The target is an SGNH/GDSL hydrolase family protein from Cupriavidus gilardii.

Target sequence: MLVSLATAFVVASSGCGGGGGGDDAPAPAPATPQEAPKHVVIDAEGDSTMWGFQTIDGKGTQTAHNPPAIVQATLQDRYGPTVTVLNHAIPSMTIINRMEGTGAYSQTYSQELASTTTHVVVVNFALNDTNNMPNESPQLYREYLERFVDESQRAGRIVVLEEPNPTKSDDFNQYVALYVQAMNEVAYARNIPIVRQFHYIQTLPNWKALLIDTEHPTDELYRIKAARQVEVLDPIVRALL

Starting minibinder: MKELMKFFISLYDSGRLEELIFFAENPELLKKAGFSEEELELLAELIELYEEGDIEFSDFGEVVEEFRKVLKE

The predicted pose of the binder on its target:
Amino acid sequence: MLVSLATAFVVASSGCGGGGGGDDAPAPAPATPQEAPKHVVIDAEGDSTMWGFQTIDGKGTQTAHNPPAIVQATLQDRYGPTVTVLNHAIPSMTIINRMEGTGAYSQTYSQELASTTTHVVVVNFALNDTNNMPNESPQLYREYLERFVDESQRAGRIVVLEEPNPTKSDDFNQYVALYVQAMNEVAYARNIPIVRQFHYIQTLPNWKALLIDTEHPTDELYRIKAARQVEVLDPIVRALL
Amino acid sequence: MKELMKFFISLYDSGRLEELIFFAENPELLKKAGFSEEELELLAELIELYEEGDIEFSDFGEVVEEFRKVLKE
């Protein structure tokens, strides 16, 4: 019955999608003022845990306390309104999706870089990549992450990596650790700043209670993650101002 | 249609029911990515069957197996 519905839908769905083609442009870079800009624009790339996903009353929502929002508020408090953070994270996405423009992306990363201007990118992909392990080994993940770094740097962006938060599943975390190791190897080999989260969060008292479900943070954990992002981003932003 | 099948398989395999529901309830995000109305309607119907209690999340396994067959080349 359920398979019959899906099969019938696939077979009967031979029409073309005439509406809303994939011609949407990426979000434009913030317009620069006419005067000498001391703007620093930070692009936040990642999955649901950068986006700020939480299930509230059975609905997926974006918490107002997502890491990009907290980072922006903190850095604007320190340096003024010319420091901005764009939340370009999308729930459920992998580094492969981001680079190839698949899943919920409408453009490849290369295409988006050609049409946007940002100074810093902070990137956190690992949890969905770990779930994709049969098709995305830690080695393939590393290769795509290196492409992300190369393309970002060629576009003039300073790259900051961020480790994922741990999940409530000890078994899943052992696989996540392989992707965290790959990310750390990239950071070391390329001399890229990295926001360490995975092991650190596991040292916090009762840290599993800081997750609202298996993998998504409470507001408290989002604040902890954002504070650590600020620790790494602050000297970078200061140097660009 | 194949892009929806890949998307659904990925979220089912990861056990991410909440994110499947999220995208079904926020179809504009997938429209922006180029998903067709037919693809969005299929996702909405599958999630509606689940939310009405007609099926359980694990019952999507049969749908995923059919999607895998279609994607195998």

All structures and effects on binding described here were predicted by computer, not measured at the bench.

The first mutant, A33L/E45D, was expected to be a weaker binder than its parent, meaning the best design so far. Ala33, in the binder's third helix, had rested against target Ala104, while Glu45, in the fourth helix, had no lasting contact with the target. The mutant could not be placed on the target with confidence. Leucine may have been too bulky for a spot that suited a methyl group, but aspartate is also a poorer helix former than glutamate, and the two effects could not be separated.

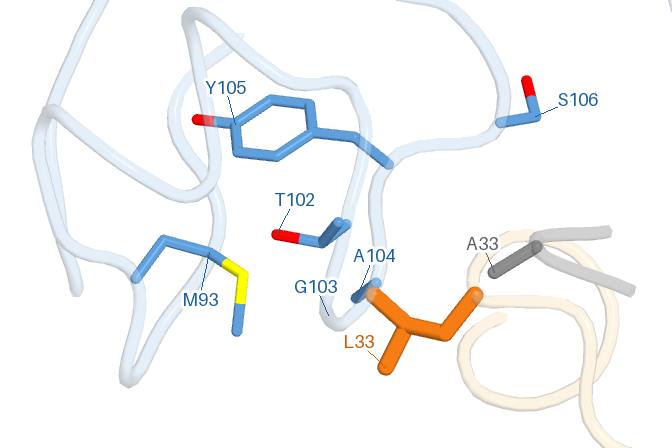
A33L, laid onto the parent's pose near target Gly103, Ala104 and Tyr105, with the old side chain gray, the new one orange and target residues blue. The close-ups each come from a single predicted structure, whose polar contacts are dashed; the discussion ignores those that don't recur across predictions.

E3K/S14G gave a design expected to bind more strongly, and it became the parent. Both positions lay in the binder's first helix. Glu3 had made no steady contact, whereas Lys3 just reached target Gly103. Ser14 had packed against target Asn131, which Gly14 only grazed. The charge reversal may have helped this acidic binder, or glycine may have eased the turn out of the helix, but neither mutation was tested alone.

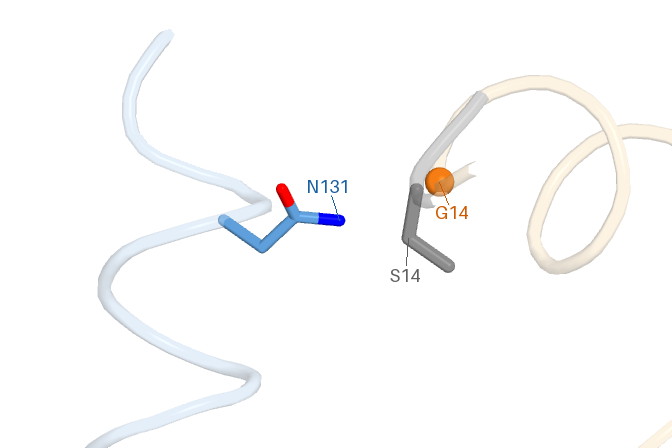
S14G beside target Asn131.

With E18D, in the second helix, the binder was again expected to be stronger. Glu18 had only brushed target Phe53 and Thr55. The shorter Asp18 packed against Phe53 and hydrogen bonded to Thr55, although it also lay near the like charge of target Asp213. As the pose shifted, binder Glu19 gained hydrogen bonds to target Ser48 and the backbone of Ser92, and binder Phe23 lost contact with target Ile90. The shorter side chain probably put its carboxylate at a better distance from the threonine hydroxyl. This mutation was carried forward.

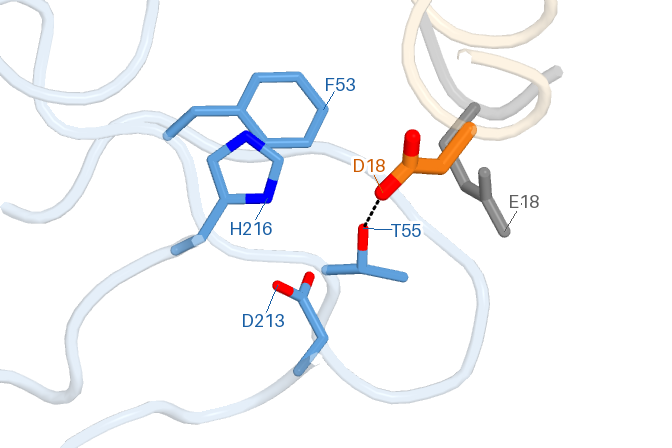
E18D with target Phe53, Thr55, Asp213 and His216.

E19V was expected to be a far weaker binder. Glu19, also in the second helix, had hydrogen bonded to target Ser48, Ser92 and His216 and packed against Phe53. Valine removed a negative charge from beside target Glu215, but its side chain cannot form hydrogen bonds, and no reliable pose emerged. The polar contacts apparently mattered more than the repulsion.

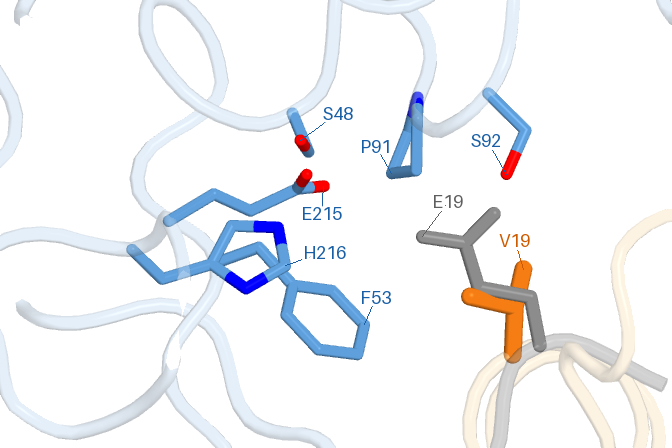
E19V among target Ser48, Phe53, Ser92, Glu215 and His216.

The prediction for F22R/K31D was likewise a much weaker binder. Phe22 had extended from the second helix to lie against target Trp51, Phe53 and Gly60, while Lys31, in the third helix, had no stable contact. The mutant's position on the target was left uncertain. Replacing a phenyl ring with a charged group on this aromatic patch was the likelier cause, though the charge reversal at position 31 may have contributed.

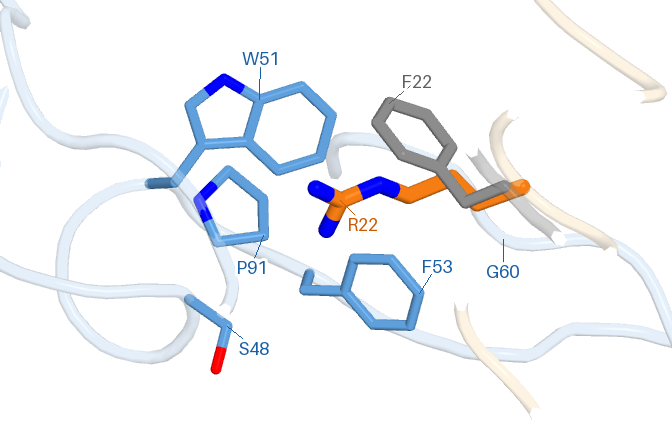
F22R, superimposed on the parent's pose, with target Trp51, Phe53 and Gly60.

K31V produced a design expected to bind more weakly. Neither lysine nor valine made a lasting contact with the target, so the contacts did not explain the result, although the pose moved. Valine branches at its beta carbon and is less comfortable in a helix, which might have disturbed the binder's own structure.

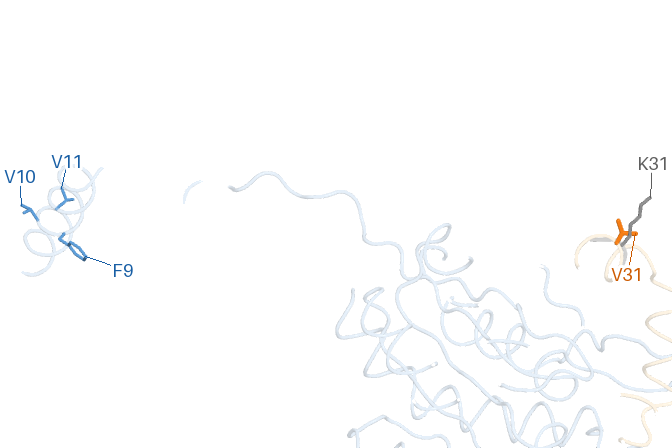
K31V with target Phe9, Val10 and Val11.

A weaker binder was also expected from E37W, in the fourth helix. The pose shifted, but tryptophan found no steady partner on the target, just as glutamate had found none. The cause was unclear, and the large hydrophobic ring brought no new packing.

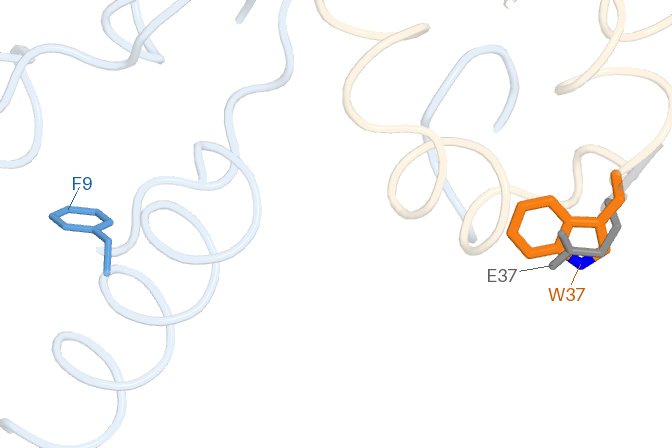
E37W with target Phe9.

R16K was expected to be a stronger binder and became the new parent. In the loop between the first two helices, Arg16 had formed a hydrogen bond to target Asn128 and a salt bridge with target Glu215, and Lys16 kept both. The differences lay elsewhere: the binder moved, its Phe23 regained contact with target Ile90, and its Glu19 gave up the hydrogen bonds to target Ser48 and Ser92. Lysine's smaller charged group may have allowed a better overall fit while preserving the charge pair.

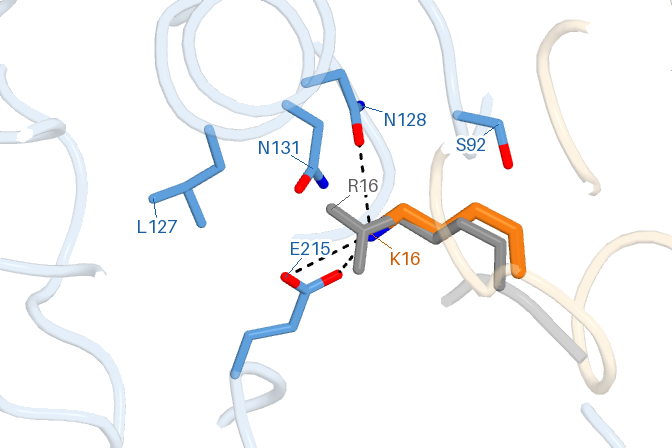
R16K with target Ser92, Asn128, Asn131 and Glu215.

For A33G/E56T, predicted binding was about the same as the parent's. Gly33 traded alanine's packing on target Ala104 for glancing contacts with Ala104, Tyr105 and Ser106. Position 56, in a binder loop, had no steady contact with either side chain. Binder Lys3 gained hydrogen bonds to the backbone of target Gly103 and Tyr105, and the backbone of binder Gly14 gained one to target Asn131. Meanwhile, binder Asp18 stopped packing against target Phe53, and binder Phe23 against target Ala104. Gains and losses seemed to cancel, and the parent was retained.

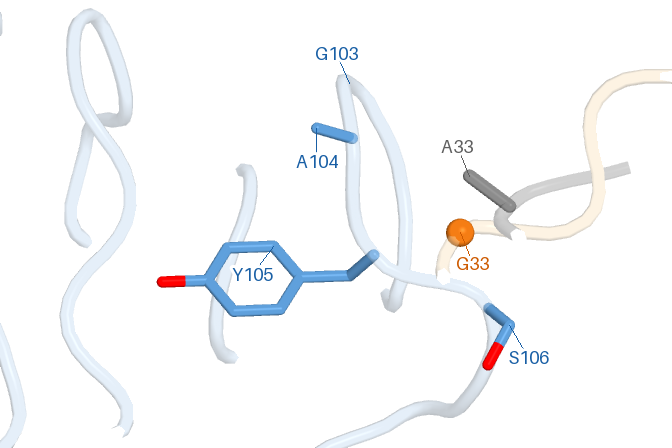
A33G beside target Gly103, Ala104, Tyr105 and Ser106.

L29M/A33G was expected to be neither a stronger nor a weaker binder. Leu29, in the third helix, had made no regular contact, but the longer Met29 reached target Trp51 and Pro91. Gly33 again skimmed target Ala104 through Ser106. Binder Lys3 hydrogen bonded to the backbone of target Gly103 and Tyr105, and the backbone of binder Lys32 to target Ser106, while binder Phe23 again lost target Ala104. Glycine at position 33 thus appeared tolerable in both pairings, though neither mutant was kept.

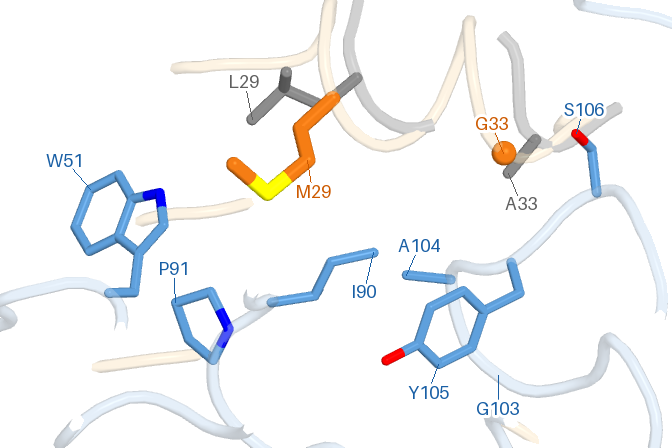
L29M/A33G with target Trp51, Pro91, Ala104 and Ser106.

L29M on its own also left the expected binding essentially unchanged. Methionine packed against target Trp51 in a shifted pose, where leucine had had no steady partner. The added contact may have been worth too little to offset the cost of holding a flexible side chain in place.

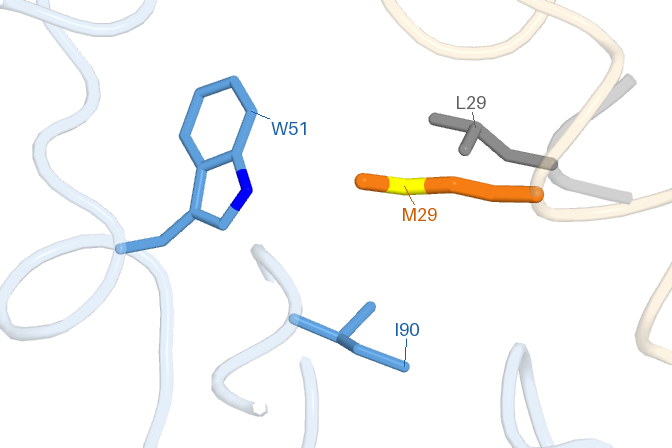
L29M near target Trp51 and Ile90.

The mutant F22L was expected to be a far weaker binder. Phe22 had packed against target Trp51 and Phe53, and Leu22 touched these as well as Gly60 and Pro91. The pose changed, the backbone of binder Gly14 gained a hydrogen bond to target Asn131, and binder Phe23 came away from target Ala104. Touching more residues did not amount to a better fit. Together with the mutant carrying Arg22, this suggested that the patch favored a flat aromatic ring and that hydrophobicity alone was insufficient.

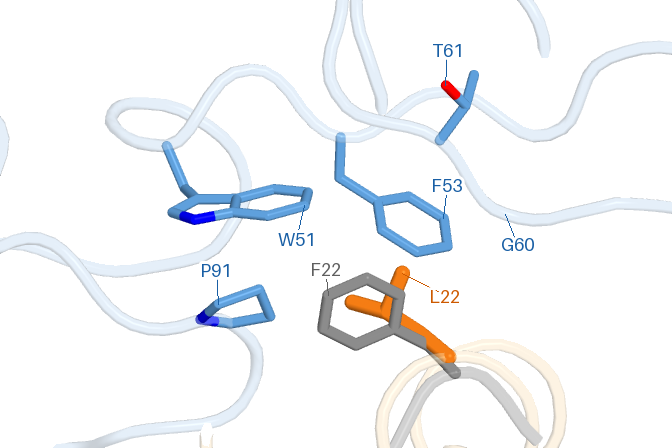
F22L among target Trp51, Phe53, Gly60 and Pro91.

S58E made no appreciable difference to predicted binding. Neither serine nor glutamate engaged the target from this position in the fifth helix, so the added charge presumably faced solvent.

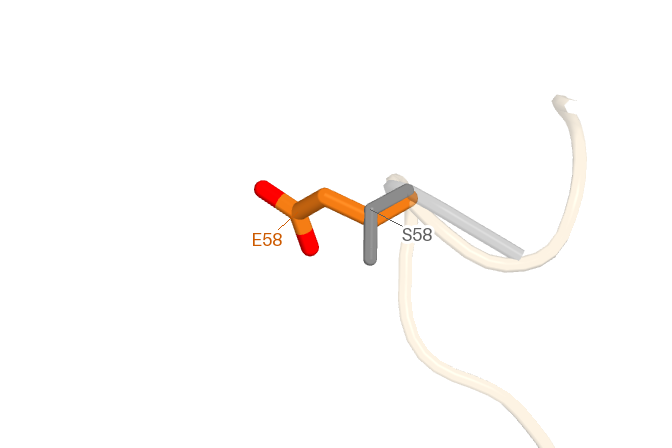
S58E, with no target residue close enough to be drawn.

With L11I, in the first helix, the binder was expected to be about as strong as the parent. Isoleucine packed against target Ser92 as leucine had. Binder Glu19 recovered its hydrogen bonds to target Ser48 and Ser92 without evident benefit. Since R16K had improved the prediction while losing them, those particular bonds seemed dispensable.

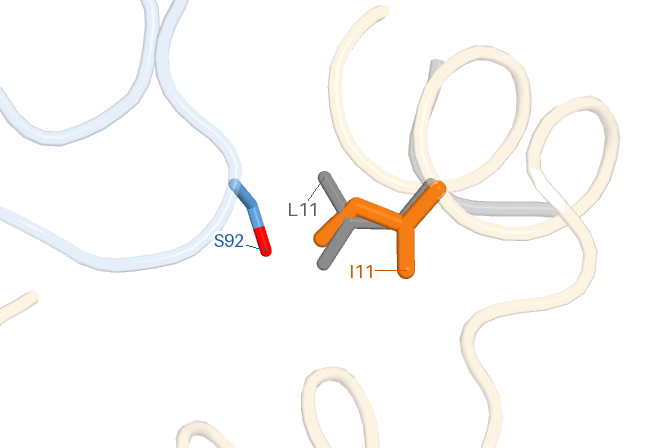
L11I beside target Ser92.

No real change in binding was expected from E62L. Glu62, in the fifth helix, had made only marginal contact with target Val3. Leucine might have suited that hydrophobic neighbor, but the pose shifted and it formed no lasting contact.

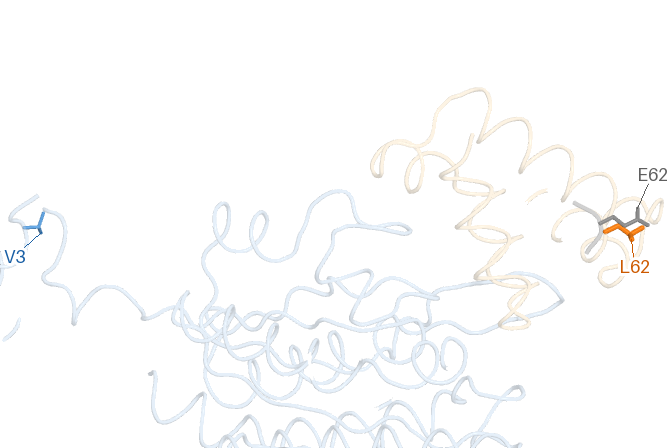
E62L near target Val3.

E19L yielded a design expected to be a much weaker binder. In this parent, Glu19 still packed against target Phe53 and hydrogen bonded to target His216, despite the nearby Glu215. With leucine, no dependable pose was found. Leucine is close to glutamate in size and forms helices readily, so this result and E19V together pointed to the loss of the carboxylate, and perhaps especially its bond to His216.

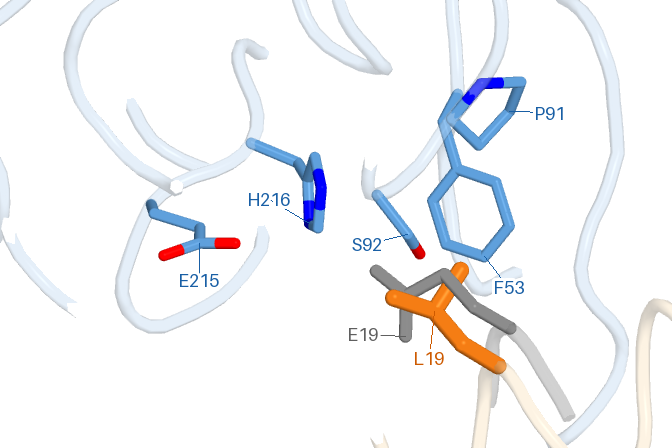
E19L among target Phe53, Ser92, Glu215 and His216.

L30I, in the third helix, was expected to be a far weaker binder. Leu30 had made only slight contact with target Ala104, yet the isoleucine mutant could not be confidently positioned. So small a contact hardly explained the loss. Leucine may have supported the binder's own packing in a way that its beta-branched isomer could not.

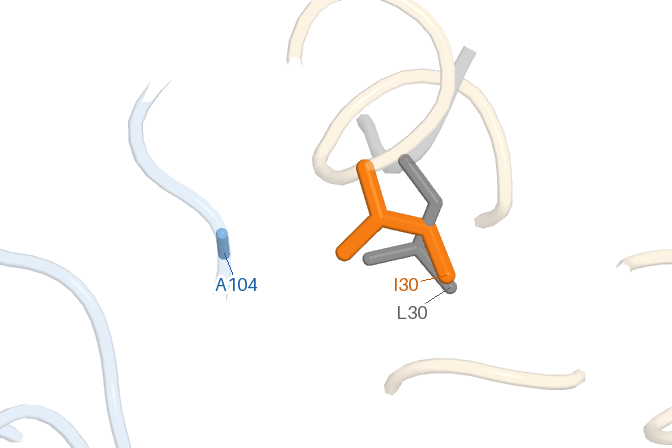
L30I near target Ala104.

The best design overall carried E3K/S14G/R16K/E18D. It had a confidently predicted interface and was expected to be a far stronger binder than the starting design.

Final minibinder: MKKLMKFFISLYDGGKLDELIFFAENPELLKKAGFSEEELELLAELIELYEEGDIEFSDFGEVVEEFRKVLKE

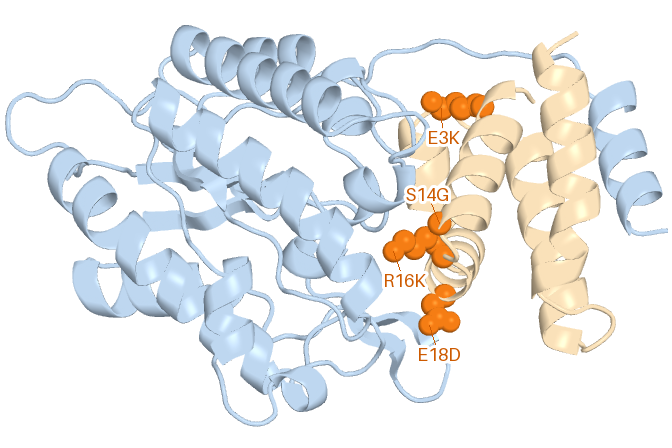
The whole final complex, with the target pale blue, the binder pale orange and side chains that differ from the start as orange spheres.

The predictions favored an interface centered on the binder's second helix and the loop before it. They called for phenylalanine at position 22 against target Trp51 and Phe53, and glutamate at 19 to bond with target His216. Aspartate was preferred to glutamate at 18, by target Thr55, and lysine to arginine at 16, by target Asn128 and Glu215. Lys3 and Gly14 were favored as a pair. At binder position 33, small residues suited target Ala104, and at 11 either leucine or isoleucine served against target Ser92.

Other modelled contacts were never tested by mutation. Binder Phe23 covered target Ile90, Pro91 and Ala104, binder Phe7 lay against target Gly103, and binder Glu25 formed a salt bridge with target Lys59. The binder's Met1, Leu42, Ile55, Phe60, Val63, Phe67 and Val70 provided a hydrophobic surface for Leu2, Ala6, Phe9 and Val10 of the target's N-terminal helix.

The predictions argued against aliphatic side chains at binder position 19, giving up the ring at 22, beta-branched replacements at 30 and 31, tryptophan at 37, and possibly extra bulk at 33. They rewarded well-matched shape and chemistry at the central positions, while added contacts at the edges brought no expected gain in binding by themselves.